# Side-chain swaps in a minibinder against a Knr4/Smi1-like protein

The target was a Knr4/Smi1-like domain-containing protein from Bacteroidota.

Target sequence: MGFINRNEPPAANEIALFLDTVSFSVPQDFLDFYTRTNGADVSSEEYYAVLWPLTEMVQLNAGYEVEVYVPGFFLFGSNGGDAAFAMERTTGRIFEMPFIDMWEGEGILIADSFDAFLELMMMENKETVKEILKSLGK

Starting binder sequence: DEEEILERFEEAAEELEEAIDEFEKVLEEAGAEELLKKLKRLRMAFEEHVGDARKNPKFALKRIERLQAKFEKIRADFEKLLEEAQ

Predicted structure:
Amino acid sequence: MGFINRNEPPAANEIALFLDTVSFSVPQDFLDFYTRTNGADVSSEEYYAVLWPLTEMVQLNAGYEVEVYVPGFFLFGSNGGDAAFAMERTTGRIFEMPFIDMWEGEGILIADSFDAFLELMMMENKETVKEILKSLGK
Amino acid sequence: DEEEILERFEEAAEELEEAIDEFEKVLEEAGAEELLKKLKRLRMAFEEHVGDARKNPKFALKRIERLQAKFEKIRADFEKLLEEAQ
Repeated sequence: MGFINRNEPPAANEIALFLDTVSFSVPQDFLDFYTRTNGADVSSEEYYAVLWPLTEMVQLNAGYEVEVYVPGFFLFGSNGGDAAFAMERTTGRIFEMPFIDMWEGEGILIADSFDAFLELMMMENKETVKEILKSLGK
Repeated sequence: DEEEILERFEEAAEELEEAIDEFEKVLEEAGAEELLKKLKRLRMAFEEHVGDARKNPKFALKRIERLQAKFEKIRADFEKLLEEAQ
């Protein structure tokens, strides 16, 4: 029952420019999504996520000084409020991280991959979400 | 009751925006650089939330209340700095 409101695909050169700009190996599932959709709004009964367009993503990481505060992470979206969604650069794991008090100790692991993160954001059943989080050691 | 939620949201958002603007001046004059950086990040998150609230009103009030709480913590941290300076 979740809903996704997709942006248009990126311009032909935007993926290549993004990959030239970032300093880590971007997971294929993230690239597959962004090839078709340059950001989106994702919502369900329990969750809301804003996935930023690639150009804005780079600008927001600079604006939040992510390289200074949490250099092992890269922000790709937010919950539309006080928390960002971050990808761990070395593993591709997805964390929820506060914008204001940003540091690695405040990050909460919420998914093992971008695709798993999207499944979580679109879920409506709290019991299924609890089972997924339990399998992640939560 | 999305209309009521958005009306309350807009009132809270206007109040928070004014408070952020006023407090930024206070932090700038005091030279409180670390707290000013936090307030800048709060403003960035606030501006995004204002832009997104109409797209999904369900979370608008909860999220603005969380941002208000973060703002108050920055103010409390500033008050502690002033007390320590005395």

All structures and binding effects described here were computed, and confirming them would take experiments.

## 1. Mutant N56W

N56W was expected to reduce affinity relative to the starting design, the initial reference. In a binder loop, Asn56 had rested against the target's Tyr48. Tryptophan kept that contact, added a hydrogen bond to it and reached the target's Asp41 and Ser43. These added contacts did not explain the decline.

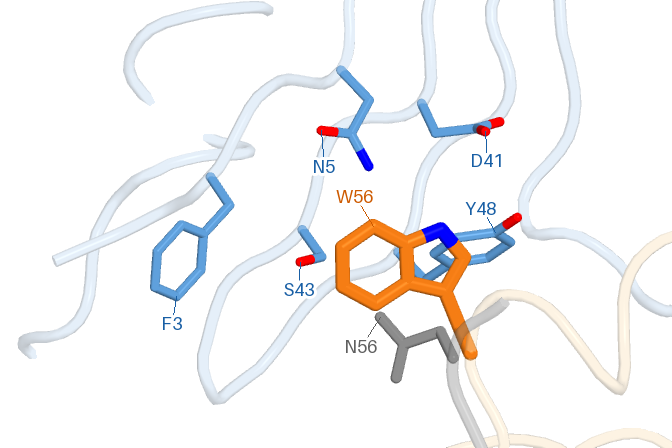
N56W near target Asp41, Ser43 and Tyr48, with the old side chain in gray, the new one in orange and target residues in blue. Dashes in these pictures mark polar contacts in a single prediction; the discussion ignores those that don't recur across predictions.

## 2. Mutant E48D/R66K

Computed binding went down with E48D/R66K. Glu48, on binder helix 2, had hydrogen-bonded to the target's Trp52 and Ser78, whereas the shorter aspartate bonded to target Tyr64 instead. On helix 3, Lys66 still touched target Asp82 but lacked the arginine's salt bridge. Either loss could have contributed.

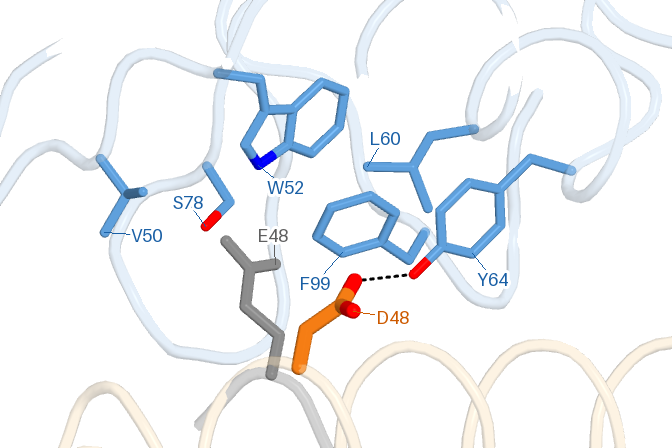
E48D with target Trp52, Tyr64 and Ser78.

## 3. Mutant E48D/K70V

E48D/K70V was expected to reduce affinity sharply. This time the binder's Asp48 only grazed target Trp52 and Tyr64, again suggesting that aspartate was too short to replace glutamate. On helix 3, valine traded the salt bridge between Lys70 and target Asp101 for a nonpolar contact with target Ile100.

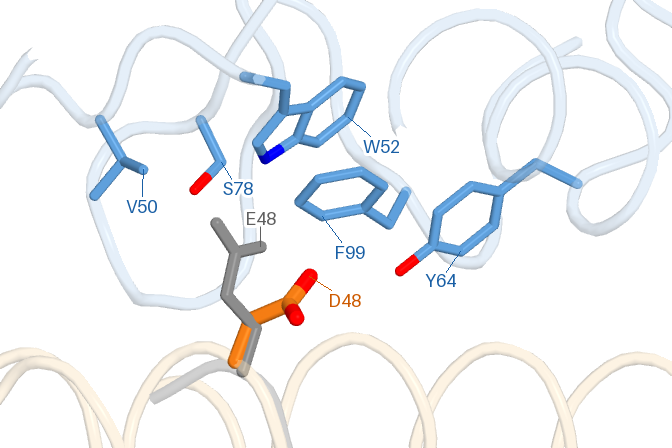
E48D among target Val50, Trp52, Tyr64 and Ser78.

## 4. Mutant F59E/R66K

F59E/R66K lowered computed binding. Phe59, on binder helix 3, had lain across the target's Glu46, Tyr47 and Tyr48. Glutamate found no lasting partner, plausibly because a negative charge suited this aromatic and acidic patch poorly. The binder's Lys58 also lost its salt bridge to target Glu45, and Lys66 only brushed target Asp82.

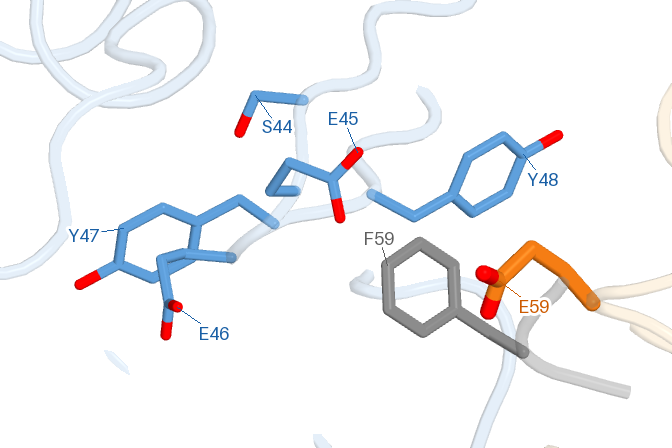
F59E beside target Glu46, Tyr47 and Tyr48.

## 5. Mutant E34L/F59W

Computed binding was essentially unchanged by E34L/F59W, and the starting design remained the reference. Position 34, on binder helix 2, made no persistent target contact as either residue. Trp59 covered the same target residues as phenylalanine, Glu46 through Tyr48, suggesting that the patch could accept a larger ring without rewarding it.

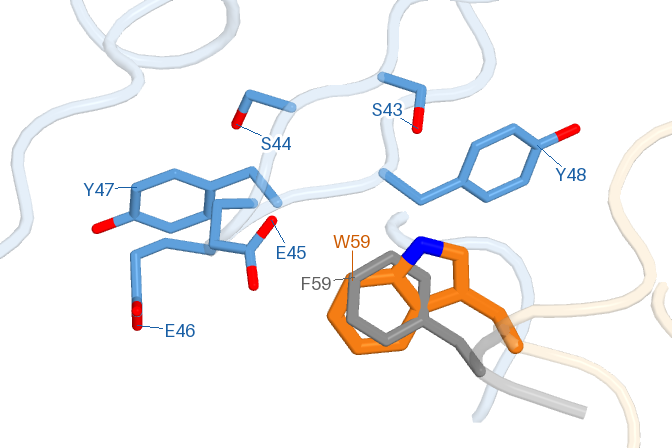
F59W alongside target Glu46, Tyr47 and Tyr48.

## 6. Mutant G51K/R66K

G51K/R66K was expected to enhance affinity and became the reference. Gly51, on binder helix 2, had offered the target no side chain, whereas lysine formed a salt bridge with target Glu56. Lys66 stayed against target Asp82 without the arginine's salt bridge. The new charge pair was a plausible source of the gain, although neither swap was tested alone.

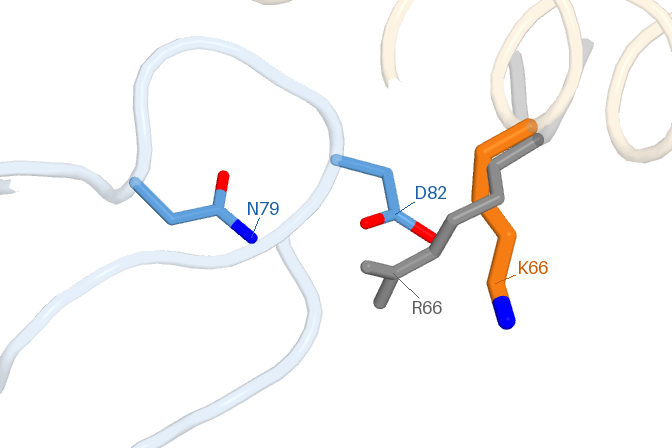
R66K near target Asn79 and Asp82.

## 7. Mutant F59W/K66Y

With F59W/K66Y, computed binding fell. The binder's Trp59 again preserved the contacts with target Glu46, Tyr47 and Tyr48, while Tyr66 scarcely reached target Asp82. Since tryptophan had been tolerated in mutant 5, the loss of a positive side chain near this aspartate was the likelier cause.

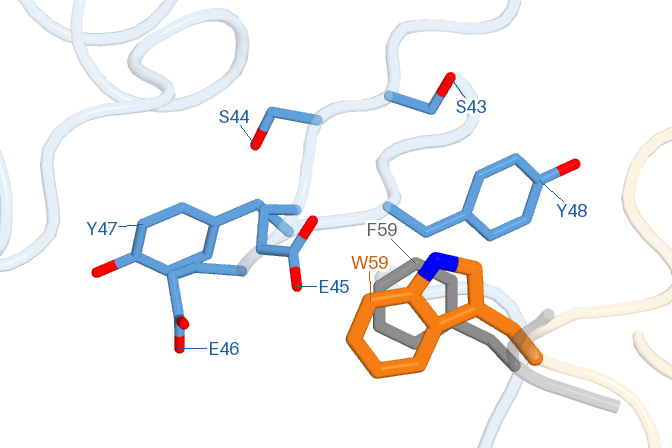
F59W next to target Glu46, Tyr47 and Tyr48.

## 8. Mutant K70V

On its own, K70V was expected to reduce affinity. In this reference, the binder's Lys70 made only glancing contact with target Asp82 and Asp101, and valine again settled against target Ile100. Even a loosely held positive charge near these acidic residues may have been worth more than a small hydrophobic contact.

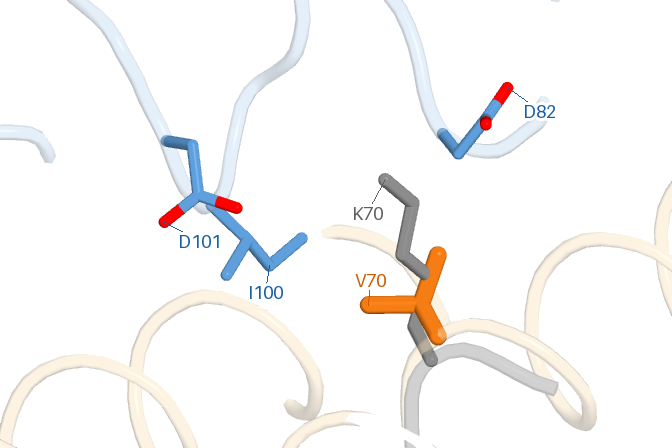
K70V with target Asp82, Ile100 and Asp101.

## 9. Mutant R41L/K66R

Computed binding declined for R41L/K66R. Arg41, on binder helix 2, had contacted target Tyr64, Tyr69 and Ile100 and hydrogen-bonded to the backbone of target Phe99. Leucine retained only Tyr64, and may have covered too little of this surface, even though the binder's Lys37 picked up target Glu65 and Tyr69. The restored Arg66 touched target Asp82 without regaining its salt bridge.

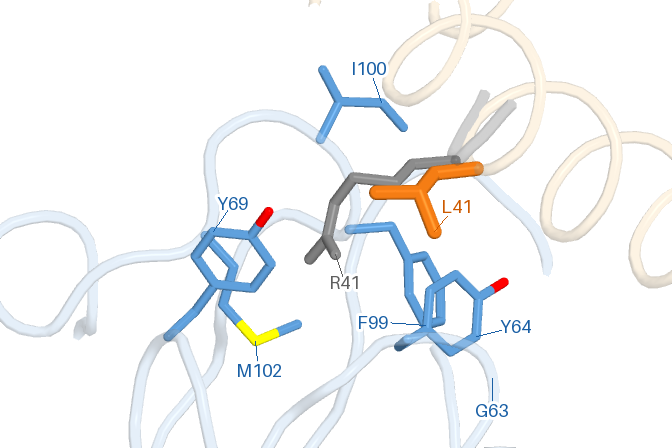
R41L amid target Tyr64, Tyr69, Phe99 and Ile100.

## 10. Mutant R41Q/D52E

R41Q/D52E left expected affinity about the same and was not kept. The binder's Gln41 contacted target Tyr64 and Ile100 and hydrogen-bonded to the backbone of target Asp101, perhaps replacing enough of what arginine had supplied. On helix 2, Glu52 gained a hydrogen bond to target Tyr48 but, like the aspartate before it, held a negative charge near target Asp41.

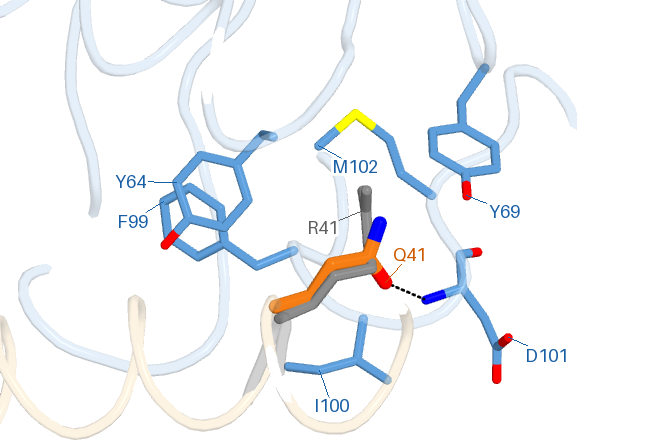
R41Q near target Tyr64, Tyr69, Ile100 and Asp101.

## 11. Mutant K58M/F59Q

Computed binding dropped steeply with K58M/F59Q. On binder helix 3, Lys58 had engaged target Glu45 through a salt bridge and a backbone hydrogen bond, while Phe59 covered target Glu46 through Tyr48. Neither replacement held on to the target. The swaps were not separated, but the result agreed with mutant 4 in suggesting a need for a ring at position 59.

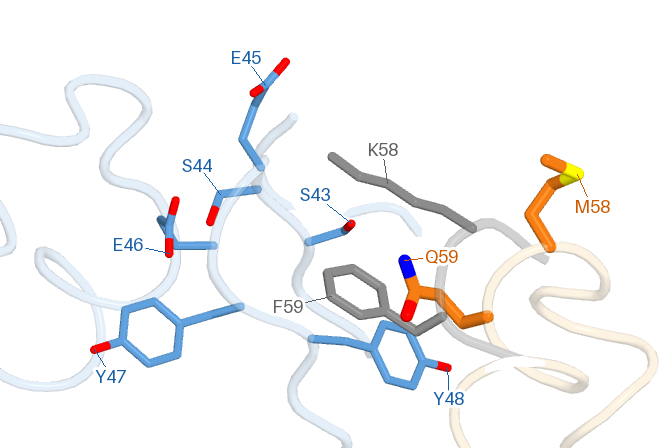
K58M/F59Q beside target Glu45, Glu46, Tyr47 and Tyr48.

## 12. Mutant H49N

The single swap H49N was expected to enhance affinity and was carried into the reference. On binder helix 2, asparagine kept the histidine's hydrogen bond to the backbone of target Gly80 while giving up the ring's contact with that residue. The smaller amide may have fitted this glycine-rich loop better, and the binder's Leu67 now reached target Gly81. Binder Lys58 lost its contacts with target Glu45, which therefore appeared dispensable.

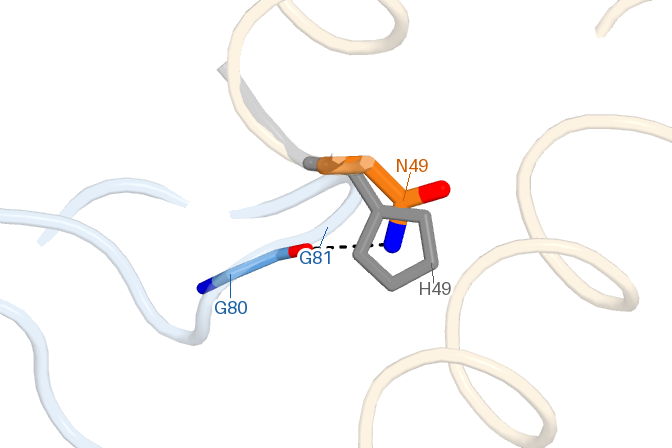
H49N at target Gly80 and Gly81.

## 13. Mutant R63G/L81M

R63G/L81M made little difference to computed binding and was set aside. Arg63, on binder helix 3, had hydrogen-bonded to the backbone of target Asn79 and lain along Asn79 through Gly81, a loop that glycine hardly reached. Binder position 81, on the same helix, stayed clear of the target. The binder's Asp52 also lost its close approach to target Asp41, so reduced repulsion may have offset the missing contacts.

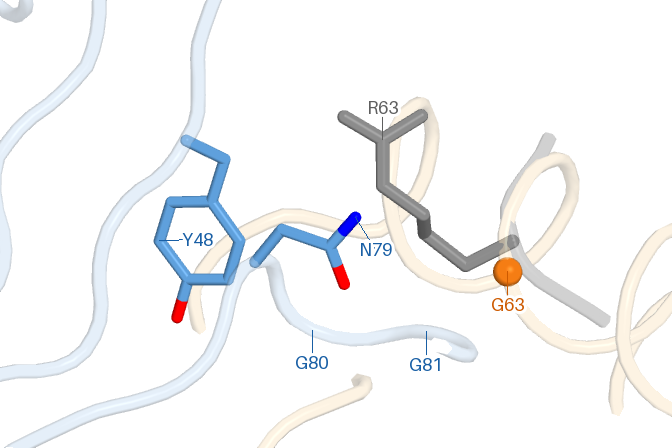
R63G near target Asn79, Gly80 and Gly81.

## 14. Mutant R41F/D52N

Computed binding went up with R41F/D52N, which became the reference. The binder's Phe41 gave up the arginine's hydrogen bonds and lay against target Tyr64, Glu65 and Tyr69, while binder Lys37 gained a salt bridge to Glu65. Asn52 only skimmed target Tyr48 and Val50 but removed the negative charge near target Asp41. A ring between tyrosines and relief of repulsion were both plausible benefits, and their shares could not be separated.

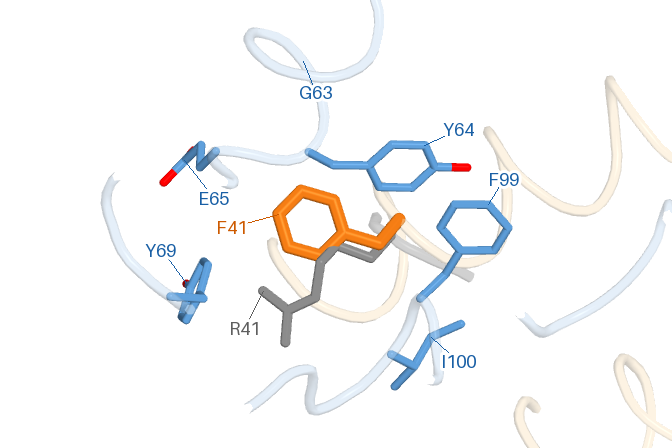
R41F with target Tyr64, Glu65 and Tyr69.

## 15. Mutant L42M

L42M was expected to leave affinity largely unchanged and was not retained. On binder helix 2, methionine met target Ile100 as leucine had, so either hydrophobic side chain seemed adequate. Elsewhere, the binder's Asn49 and Lys70 gained hydrogen bonds to the target backbone, while its Phe59 and Leu67 lost some contact.

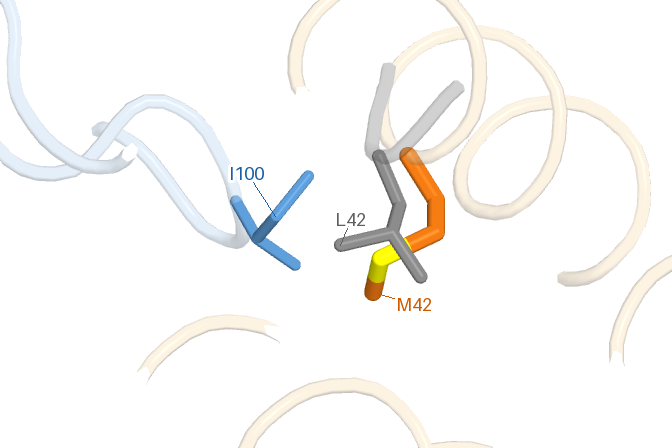
L42M beside target Ile100.

## 16. Mutant K37E/N52R

Computed binding held roughly steady with K37E/N52R, so the reference stood. The binder's Arg52 formed a salt bridge with target Asp41 and contacted target Tyr48 and Val50. On helix 2, Glu37 replaced the lysine's salt bridge to target Glu65 with a like-charge approach, though it hydrogen-bonded to target Tyr69 and binder Lys40 took over the bridge. Favorable and unfavorable charge changes may have cancelled.

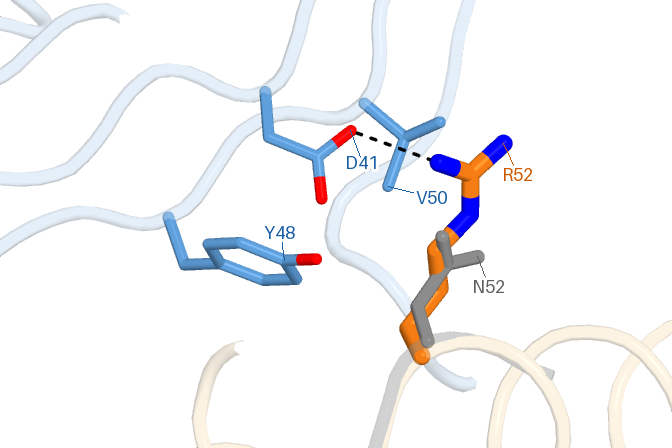
N52R with target Asp41, Tyr48 and Val50.

## Final design

The best design was mutant 14, which carried R41F/H49N/G51K/D52N/R66K. Its computed binding was far above that of the starting design, and its interface was predicted with confidence.

Final binder sequence: DEEEILERFEEAAEELEEAIDEFEKVLEEAGAEELLKKLKFLRMAFEENVKNARKNPKFALKRIEKLQAKFEKIRADFEKLLEEAQ

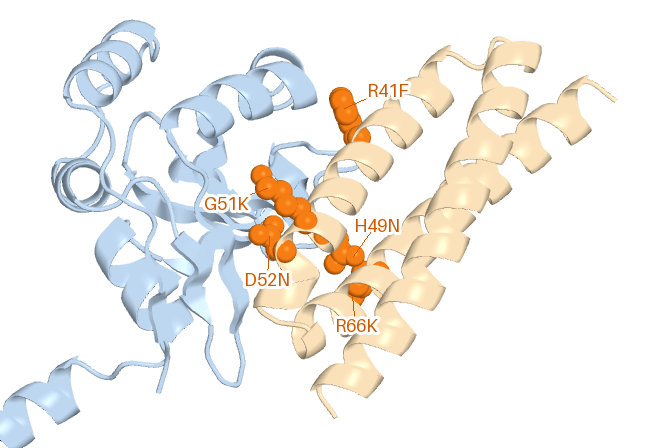
The final complex, with the target in pale blue, the binder in pale orange and side chains differing from the start as orange spheres.

## What the predictions favored

Binder helices 2 and 3 carried the interface. The predictions favored aromatic side chains against the target's tyrosines: binder Phe41 at Tyr64 and Tyr69, and binder Phe59 at Tyr47 and Tyr48. Tryptophan appeared tolerable at position 59. The binder's Leu42, Met44 and Ala45 supplied nonpolar contact with target Ile100, Tyr64 and Phe99, respectively.

Among polar binder residues, the favored choices were a glutamate at 48, long enough to reach target Trp52 and Ser78, and a compact asparagine at 49 for the backbone of target Gly80. The acidic surroundings generally suited positive charge, with binder lysines at 37, 38, 51 and 66 facing target Glu65, Asp101, Glu56 and Asp82, and another retained at 70. A neutral residue at binder position 52 avoided repulsion from target Asp41, and arginine there remained a possibility.

The predictions argued most directly against tryptophan at binder position 56 and valine at 70, each tested alone. Leucine at 41, aspartate at 48, glutamate or glutamine at 59 and tyrosine at 66 also looked best avoided, although each was seen only alongside another swap.